Interviewer: The target is the FZ domain of chicken carboxypeptidase Z. Where on it does the binder sit?

Designer: It lies across a largely hydrophobic helical face and the loops on either side. Every structure and outcome here is computed, and none is measured in a laboratory.

Interviewer: The target's sequence is: AQKAKCVDISLSSCTDVTYTQTMYPNFLDQKSREVIEYSSEYILISVLHNLLQGECNPDLRLLGCSVLAPQCEKDKVIKPCRHVCENLKKNCLSAFDAIDMAWPYFLDCDRFFAGEEEGCFDP

The starting design, a 66-residue minibinder, is: NNLSEAEREAVRRRARKRRFKRLVRRNMRRARREGDIEGLEPIFEMSEAEFDEMVDEMLDLMPPPQ

Here is the predicted structure of the unmutated complex.
């Protein structure tokens, strides 16, 4: 199997995560910084960051970054922890209800987030 | 009324889209005014048609609650 290498994060909305390296493709099979930068997923986390100030910020954007630019360490991608996703989703419910929107599919806590027993990153 | 469930959902989606577009545009104007546009640069470069498509994509990422 081919092994990809960790690269520096260069997405402007994700430079304040606690890690510095990521890997392409991401968990959504988006293959480059440019593809991600112009994607509806990436732009949406920036839009929500600005719309939902005070309720979910900055944790929602950082959670989005953990899927779109996941932590890479020693040439391995590390999934974010499921419990972080679940807690944030719970805390954001009223904010999403206020704008009549649902939790984004690409932040589905069951699909892109790992259980603690699997060794996960707590962003 | 005589509308099917699919037709009722389409009406609700159109209303949701209109509300969401209004919210996004208001926040875009605020973000530009305050210089807080990180991650939003592509939206400011879009044509009206491109923005409309992007909004539809965003709505698809956030399916309506039951």
């Amino acid at each position: 199997a081919q092994k990809a290498k960790c690269v520096d994060i260069s997405l402007s909305s994700c430079t304040d995560v606690t890690y510095t390296q990521t890997m392409y493709p991401n968990f959504l099979d988006q293959k480059s910084r440019e593809v991600i930068e112009y994607s509806s997923e990436y732009i949406l986390i920036s839009v929500l960051h600005n719309l939902l100030q005070g309720e979910c910020n900055p944790d929602l954007r950082l959670l989005g970054c953990s899927v779109l630019a996941p932590q890479c360490e020693k040439d391995k991608v590390i999934k974010p922890c499921r419990h972080v996703c679940e807690n944030l989703k719970k805390n954001c419910l009223s904010a999403f209800d206020a704008i009549d929107m649902a939790w984004p599919y690409f932040l589905d806590c069951d699909r892109f987030f790992a259980g603690e027993e699997e060794g996960c990153f707590d962003p | 009324n005589n509308l099917s469930e699919a037709e009722r959902e389409a009406v609700r989606r159109r209303a949701r889209k209109r509300r969401f577009k209004r919210l996004v545009r208001r926040n875009m104007r605020r973000a530009r005014r305050e210089g807080d546009i990180e991650g939003l640069e592509p939206i400011f470069e879009m044509s009206e048609a491109e923005f409309d498509e992007m909004v539809d994509e965003m709505l698809d990422l956030m399916p309506p609650p039951q």

How do they meet?

Designer: The binder's first helix faces target L51, D100 and M101, and its second covers target I43, S46 and V47. Its third helix and the following loop run past target S40 and L44 to Y105. Each round of swaps is compared with the working design, meaning the best so far.

Interviewer: Are the binder swaps R30K, A49E, M62L and P63Y together bad news for binding?

Designer: Neither good nor bad, the prediction says, so the start remains the working design. In the binder's tail loop, L62 gives up methionine's contacts with target L48 and M101, while Y63 gains a hydrogen bond to the target's D100 backbone. Binder K30 loses arginine's bond to the target's N50 backbone, binder R16 disengages, and position 49 stays off the interface. Gains and losses may cancel.

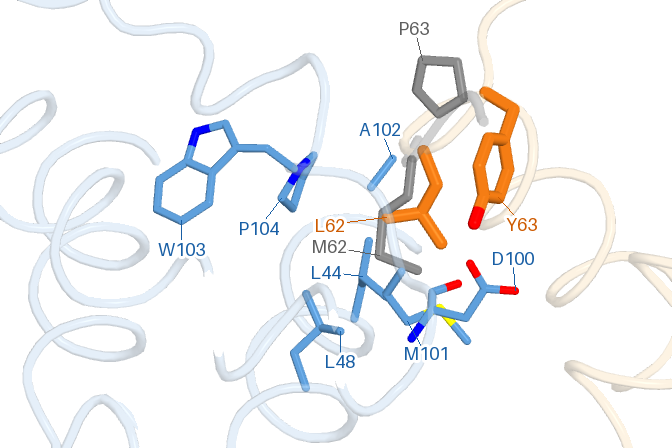
M62L and P63Y near target L44, D100, M101 and A102, with old side chains gray, new ones orange and target residues blue. Throughout, dashed lines are the polar contacts of just the one model drawn; the description keeps to bonds found in a majority of the models.

Interviewer: What verdict would you give L23N?

Designer: Neutral; predicted binding is flat, and leucine stays. On the first helix, L23 rests against target I99, whereas asparagine only grazes target L51 and I99. That hydrophobic contact seems to contribute little.

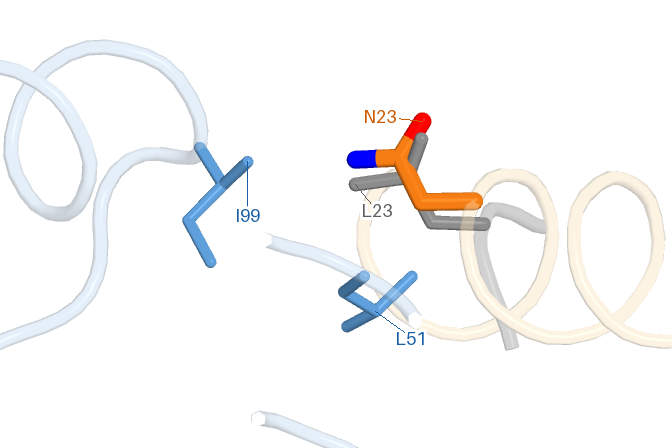
L23N beside target L51 and I99.

Interviewer: Does F20L favour binding or disfavour it?

Designer: It disfavours it in the model, so F20 stays. The first-helix ring spans target L51 and M101, while leucine reaches only M101, and binder R16 loses its hold on target D100 and M101. Neighbours pick up contacts, but apparently too little to replace the ring.

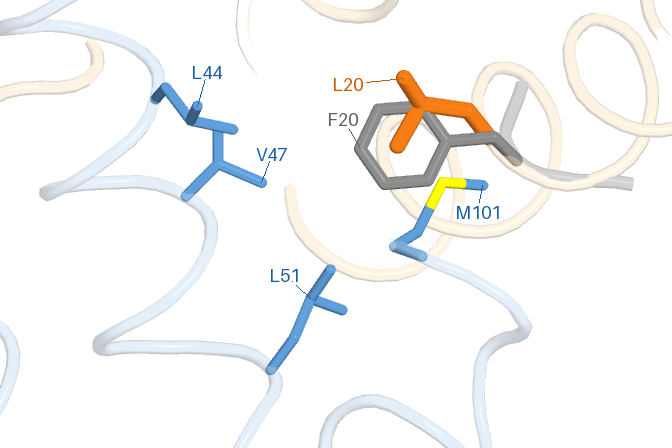
F20L among target L44, V47, L51 and M101.

Interviewer: Does combining R19I, L40K, L61F and M62Y improve binding, or is it a liability?

Designer: It's a large predicted liability and is dropped. No reliable bound arrangement emerges, so I can describe only the old contacts. Binder R19 pairs with target D100, binder L40 lies on target S46 and V47, and binder L61 and M62 share target L44. A lost salt bridge, misplaced charge or crowding by rings could each contribute.

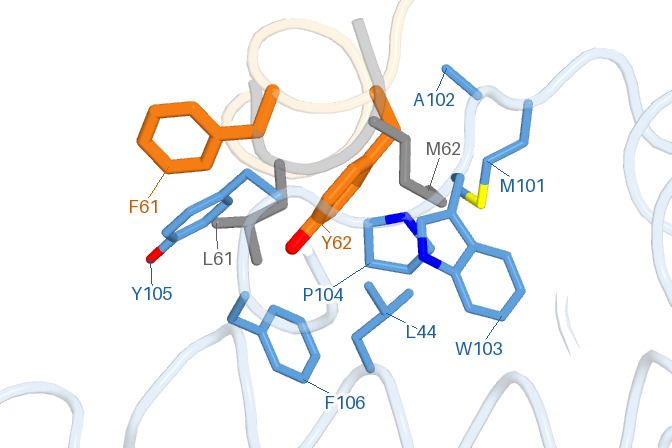
M62Y and L61F with target L44, M101, P104 and Y105.

Interviewer: Is the M54E variant going to bind the target worse?

Designer: No, it's predicted to bind better, and it becomes the working design. On the third helix, methionine simply leans on target S40 and I43. Glutamate keeps touching S40 and adds a hydrogen bond to it, so a carboxylate probably suits this polar spot. Elsewhere, binder F20 gains target V47, and the binder's G39 backbone bonds to target S12.

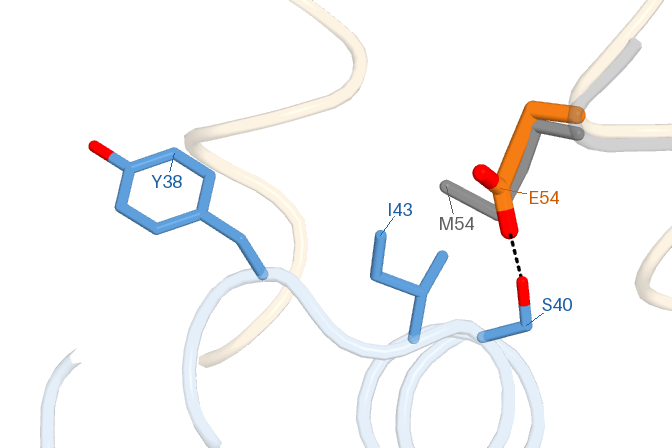
M54E beside target Y38, S40 and I43.

Interviewer: Are R16N, R19P, R30F and E38L bad news for binding?

Designer: Yes, very bad news in the prediction, and none is kept. On the first helix, P19 loses the salt bridge to target D100, and F30 loses target N50 and Q53. Proline may also distort that helix. Binder N16 still touches target M101, and binder L38, in a loop, keeps a backbone bond to target S13 but leaves S12. No single swap can take the blame.

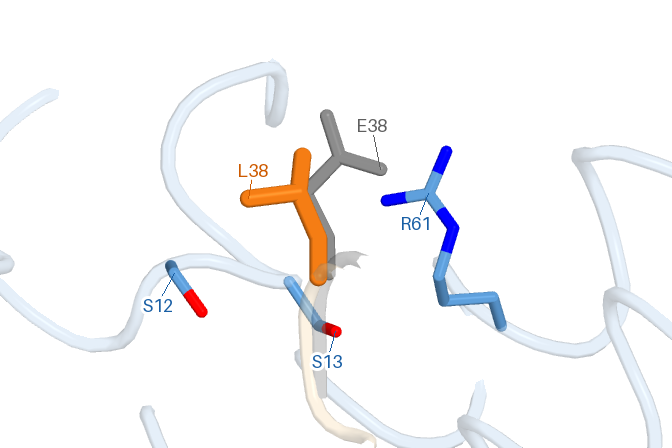
E38L near target S12, S13 and R61.

Interviewer: What is your verdict on D60N?

Designer: Neutral; computed binding is level, and D60 remains. Either side chain on the third helix merely brushes target Y105, so the charge probably matters little.

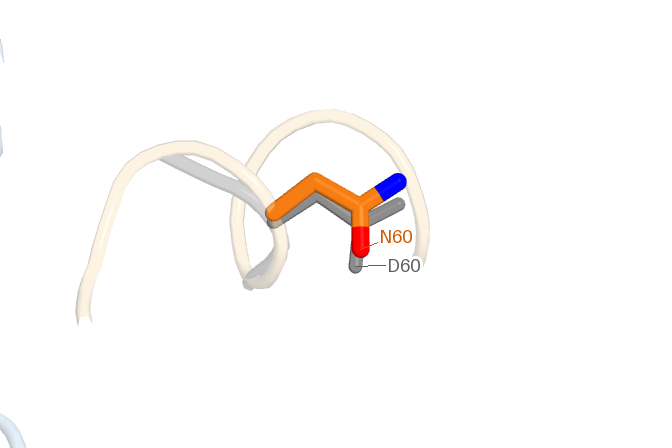
D60N, with no target residue close enough to be drawn.

Interviewer: Does E57K favour or disfavour binding?

Designer: It's predicted to disfavour it, so glutamate stays. E57, on the third helix, hydrogen-bonds to target S40, which lysine hardly reaches. Lysine cannot accept a bond from the serine hydroxyl, which may matter, but the binder's backbone bonds to target S12 and S13 also disappear.

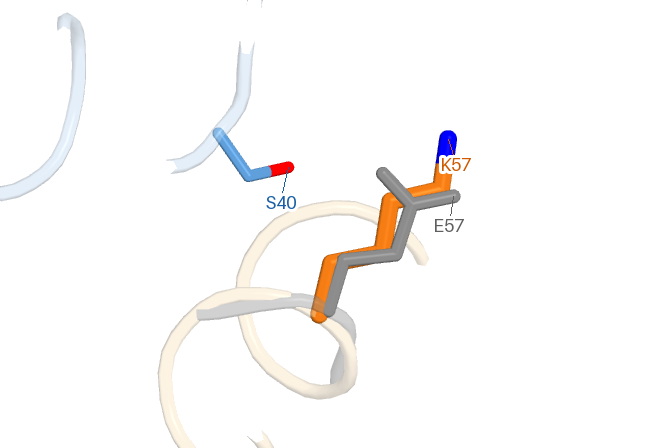
E57K beside target S40.

Interviewer: Does M62E improve binding, or is it a liability?

Designer: It's a liability in the model and is set aside. From the tail loop, methionine nestles among target L44, M101, A102 and P104. Glutamate keeps only A102. This greasy patch presumably offers a charged group nothing in return for shedding its water.

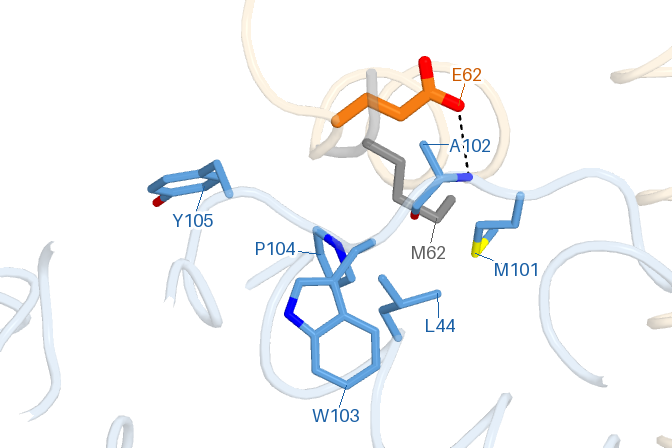
M62E among target L44, M101, A102 and P104.

Interviewer: Will the F20V variant bind worse?

Designer: Yes, worse by prediction, and F20 is retained. Phenylalanine covers target V47, L51 and M101, but valine touches just M101. As with leucine, being hydrophobic seems insufficient without the ring's reach.

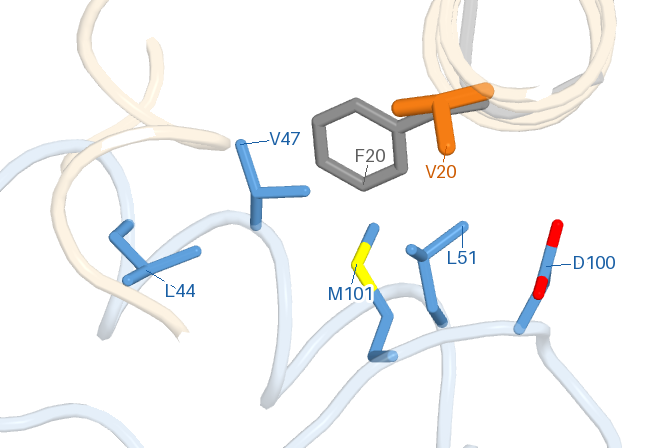
F20V near target V47, L51 and M101.

Interviewer: Is the set F20Y, E38Y, I43G and L61H bad news?

Designer: Yes, predicted binding falls sharply, so the set is discarded. The model finds no dependable placement, leaving the new contacts unknown. The swaps add polarity where binder F20 meets target V47 and binder L61 meets target L44, put a ring beside target S12, and remove the binder side chain resting on target I43. Any of these could contribute.

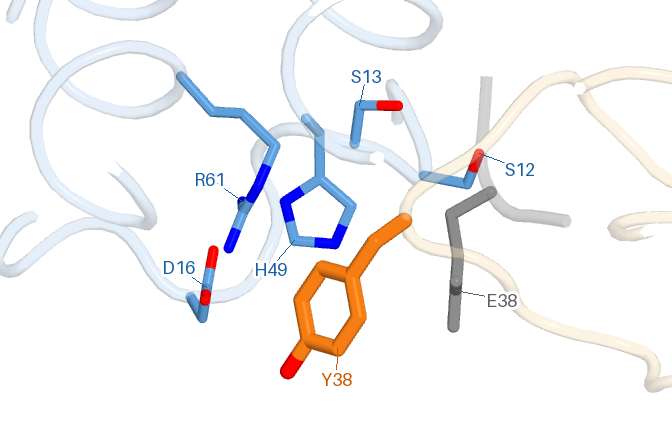
E38Y with target S12, S13, D16, H49 and R61.

Interviewer: What verdict does E57D get?

Designer: Neutral; expected binding is flat, and E57 stays. The shorter aspartate loses the hydrogen bond to target S40 at no evident cost. That suggests lysine's trouble here lies in reversing the charge, or in the accompanying losses, more than in this bond.

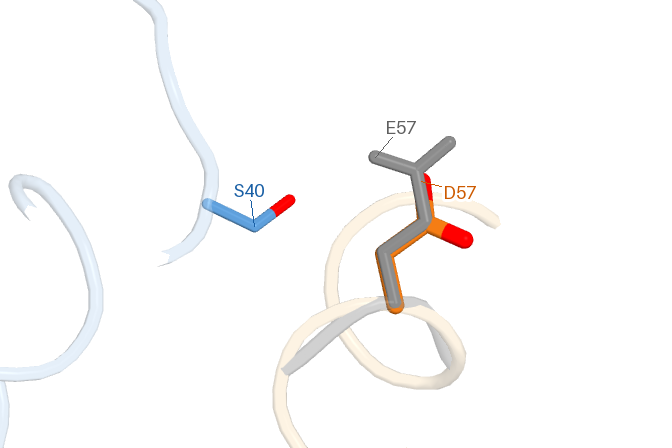
E57D beside target S40.

Interviewer: Does R16N alone favour binding or disfavour it?

Designer: It disfavours modelled binding and isn't carried forward. Arginine lies against target M101, while asparagine only skims target D100 and M101. This first-helix position seems to need a side chain large enough to cover the methionine.

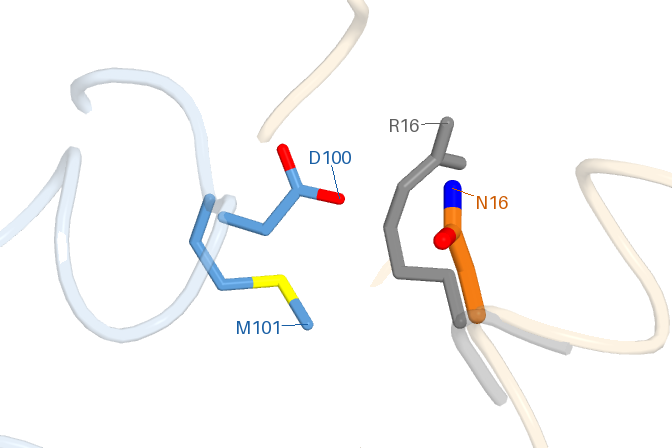
R16N beside target D100 and M101.

Interviewer: Do R16F, L23A, N27L and E38R improve binding, or are they a liability?

Designer: They improve predicted binding, and all join E54 in the working design. Binder F16 covers target D100 as well as M101. Binder L27 spreads across target V47, N50 and L51, where asparagine meets only L51, while binder A23 gives up target I99. Binder R38 keeps glutamate's contacts with target S12 and S13, despite sitting near the like-charged target R61. Broader hydrophobic coverage by the first helix is a plausible cause, but no swap is isolated.

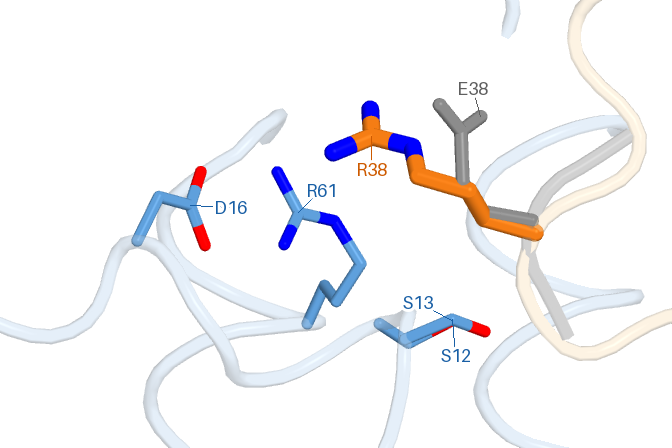
E38R near target S12, S13, D16 and R61.

Interviewer: Is the R38L variant going to bind worse?

Designer: Yes, far worse in the prediction, so R38 stays. Leucine still touches target S12 and removes the like-charge pairing with target R61, but the backbones of binder residues 38 and 39 lose their bonds to target S13. Since glutamate and arginine both serve here, the loop may prefer a long polar residue. The contacts only partly explain so large a drop.

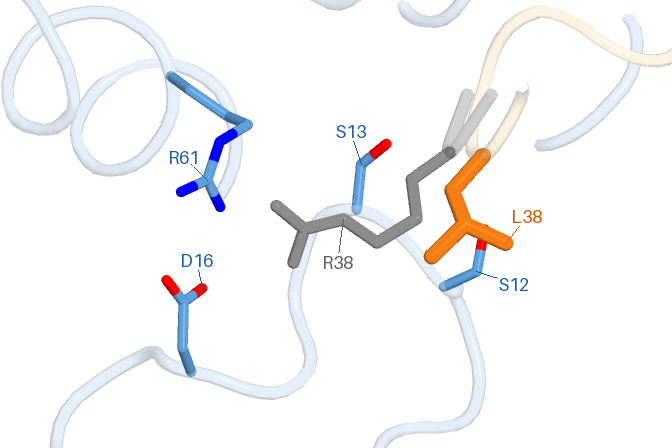
R38L near target S12, S13, D16 and R61.

Interviewer: Are F16R, R30H, G39Y and L40H bad news for binding?

Designer: Yes, computed binding drops steeply, and the working design stands. Binder R16 regains its salt bridge and hydrogen bond with target D100. However, binder H30 loses target N50 and Q53, and binder H40 loses target S46 and V47. Binder Y39 lacks glycine's backbone bonds to target S13 and S46, and neighbouring R38 lets go too. The loop may have no room for tyrosine, though the causes can't be separated.

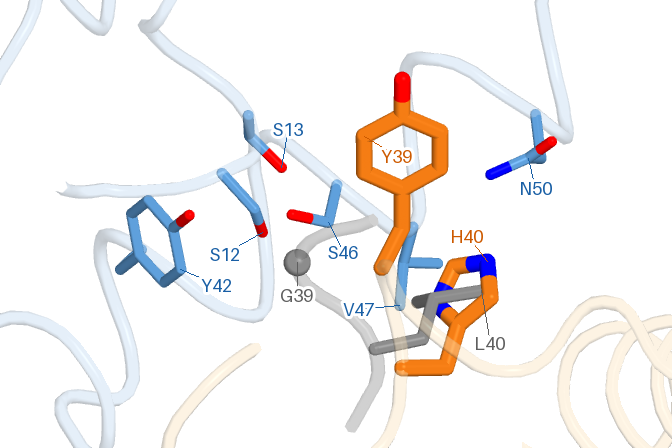
G39Y and L40H near target S12, S13, S46 and V47.

Interviewer: What verdict would you give R19K, L27M, P42A and E57P?

Designer: Unfavourable; predicted binding goes down, and none is adopted. Binder K19 keeps the salt bridge to target D100, binder M27 matches leucine's contacts, and binder A42 still meets target Y38 and I43. Binder P57 loses the bond to target S40, but so does the tolerated aspartate. Proline may disturb the third helix, and binder G39 also loses target S13, but the contacts don't settle the cause.

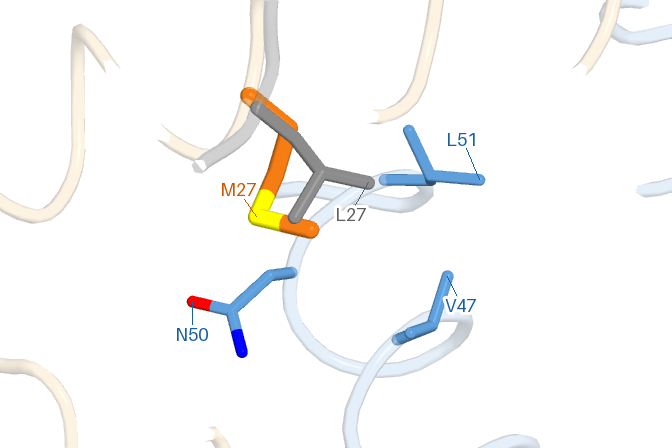
L27M against target V47, N50 and L51.

Interviewer: Which design comes out best overall?

Designer: The one carrying R16F, L23A, N27L, E38R and M54E. It's predicted to bind far better than the start, with a confidently modelled interface. Its sequence is: NNLSEAEREAVRRRAFKRRFKRAVRRLMRRARREGDIRGLEPIFEMSEAEFDEEVDEMLDLMPPPQ

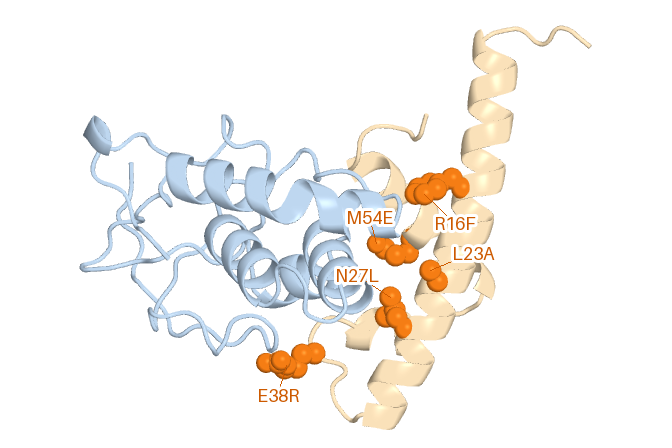
The whole final complex, with the target pale blue, the binder pale orange and side chains that differ from the start as orange spheres.

Interviewer: What does this target want from a binder?

Designer: The predictions favour broad hydrophobic cover over target L44, V47, L51 and M101. On the binder, the clearest evidence supports phenylalanine at 20, methionine at 62 and a large side chain at 16. Leucines at 27, 40 and 61 extend that cover, while R19 and R30 bond to target D100 and N50, though their support comes only from grouped swaps.

At the edges, the predictions favour polar partners: acidic binder residues at 54 and 57 beside target S40, and a long charged residue at 38 followed by glycine, with the loop's backbone bonding to target S13. Binder positions 23 and 60 appear more forgiving. The changes to avoid, by these predictions, are small side chains at 16 or 20, glutamate at 62, lysine at 57, leucine at 38 and, less certainly, prolines within the first and third helices.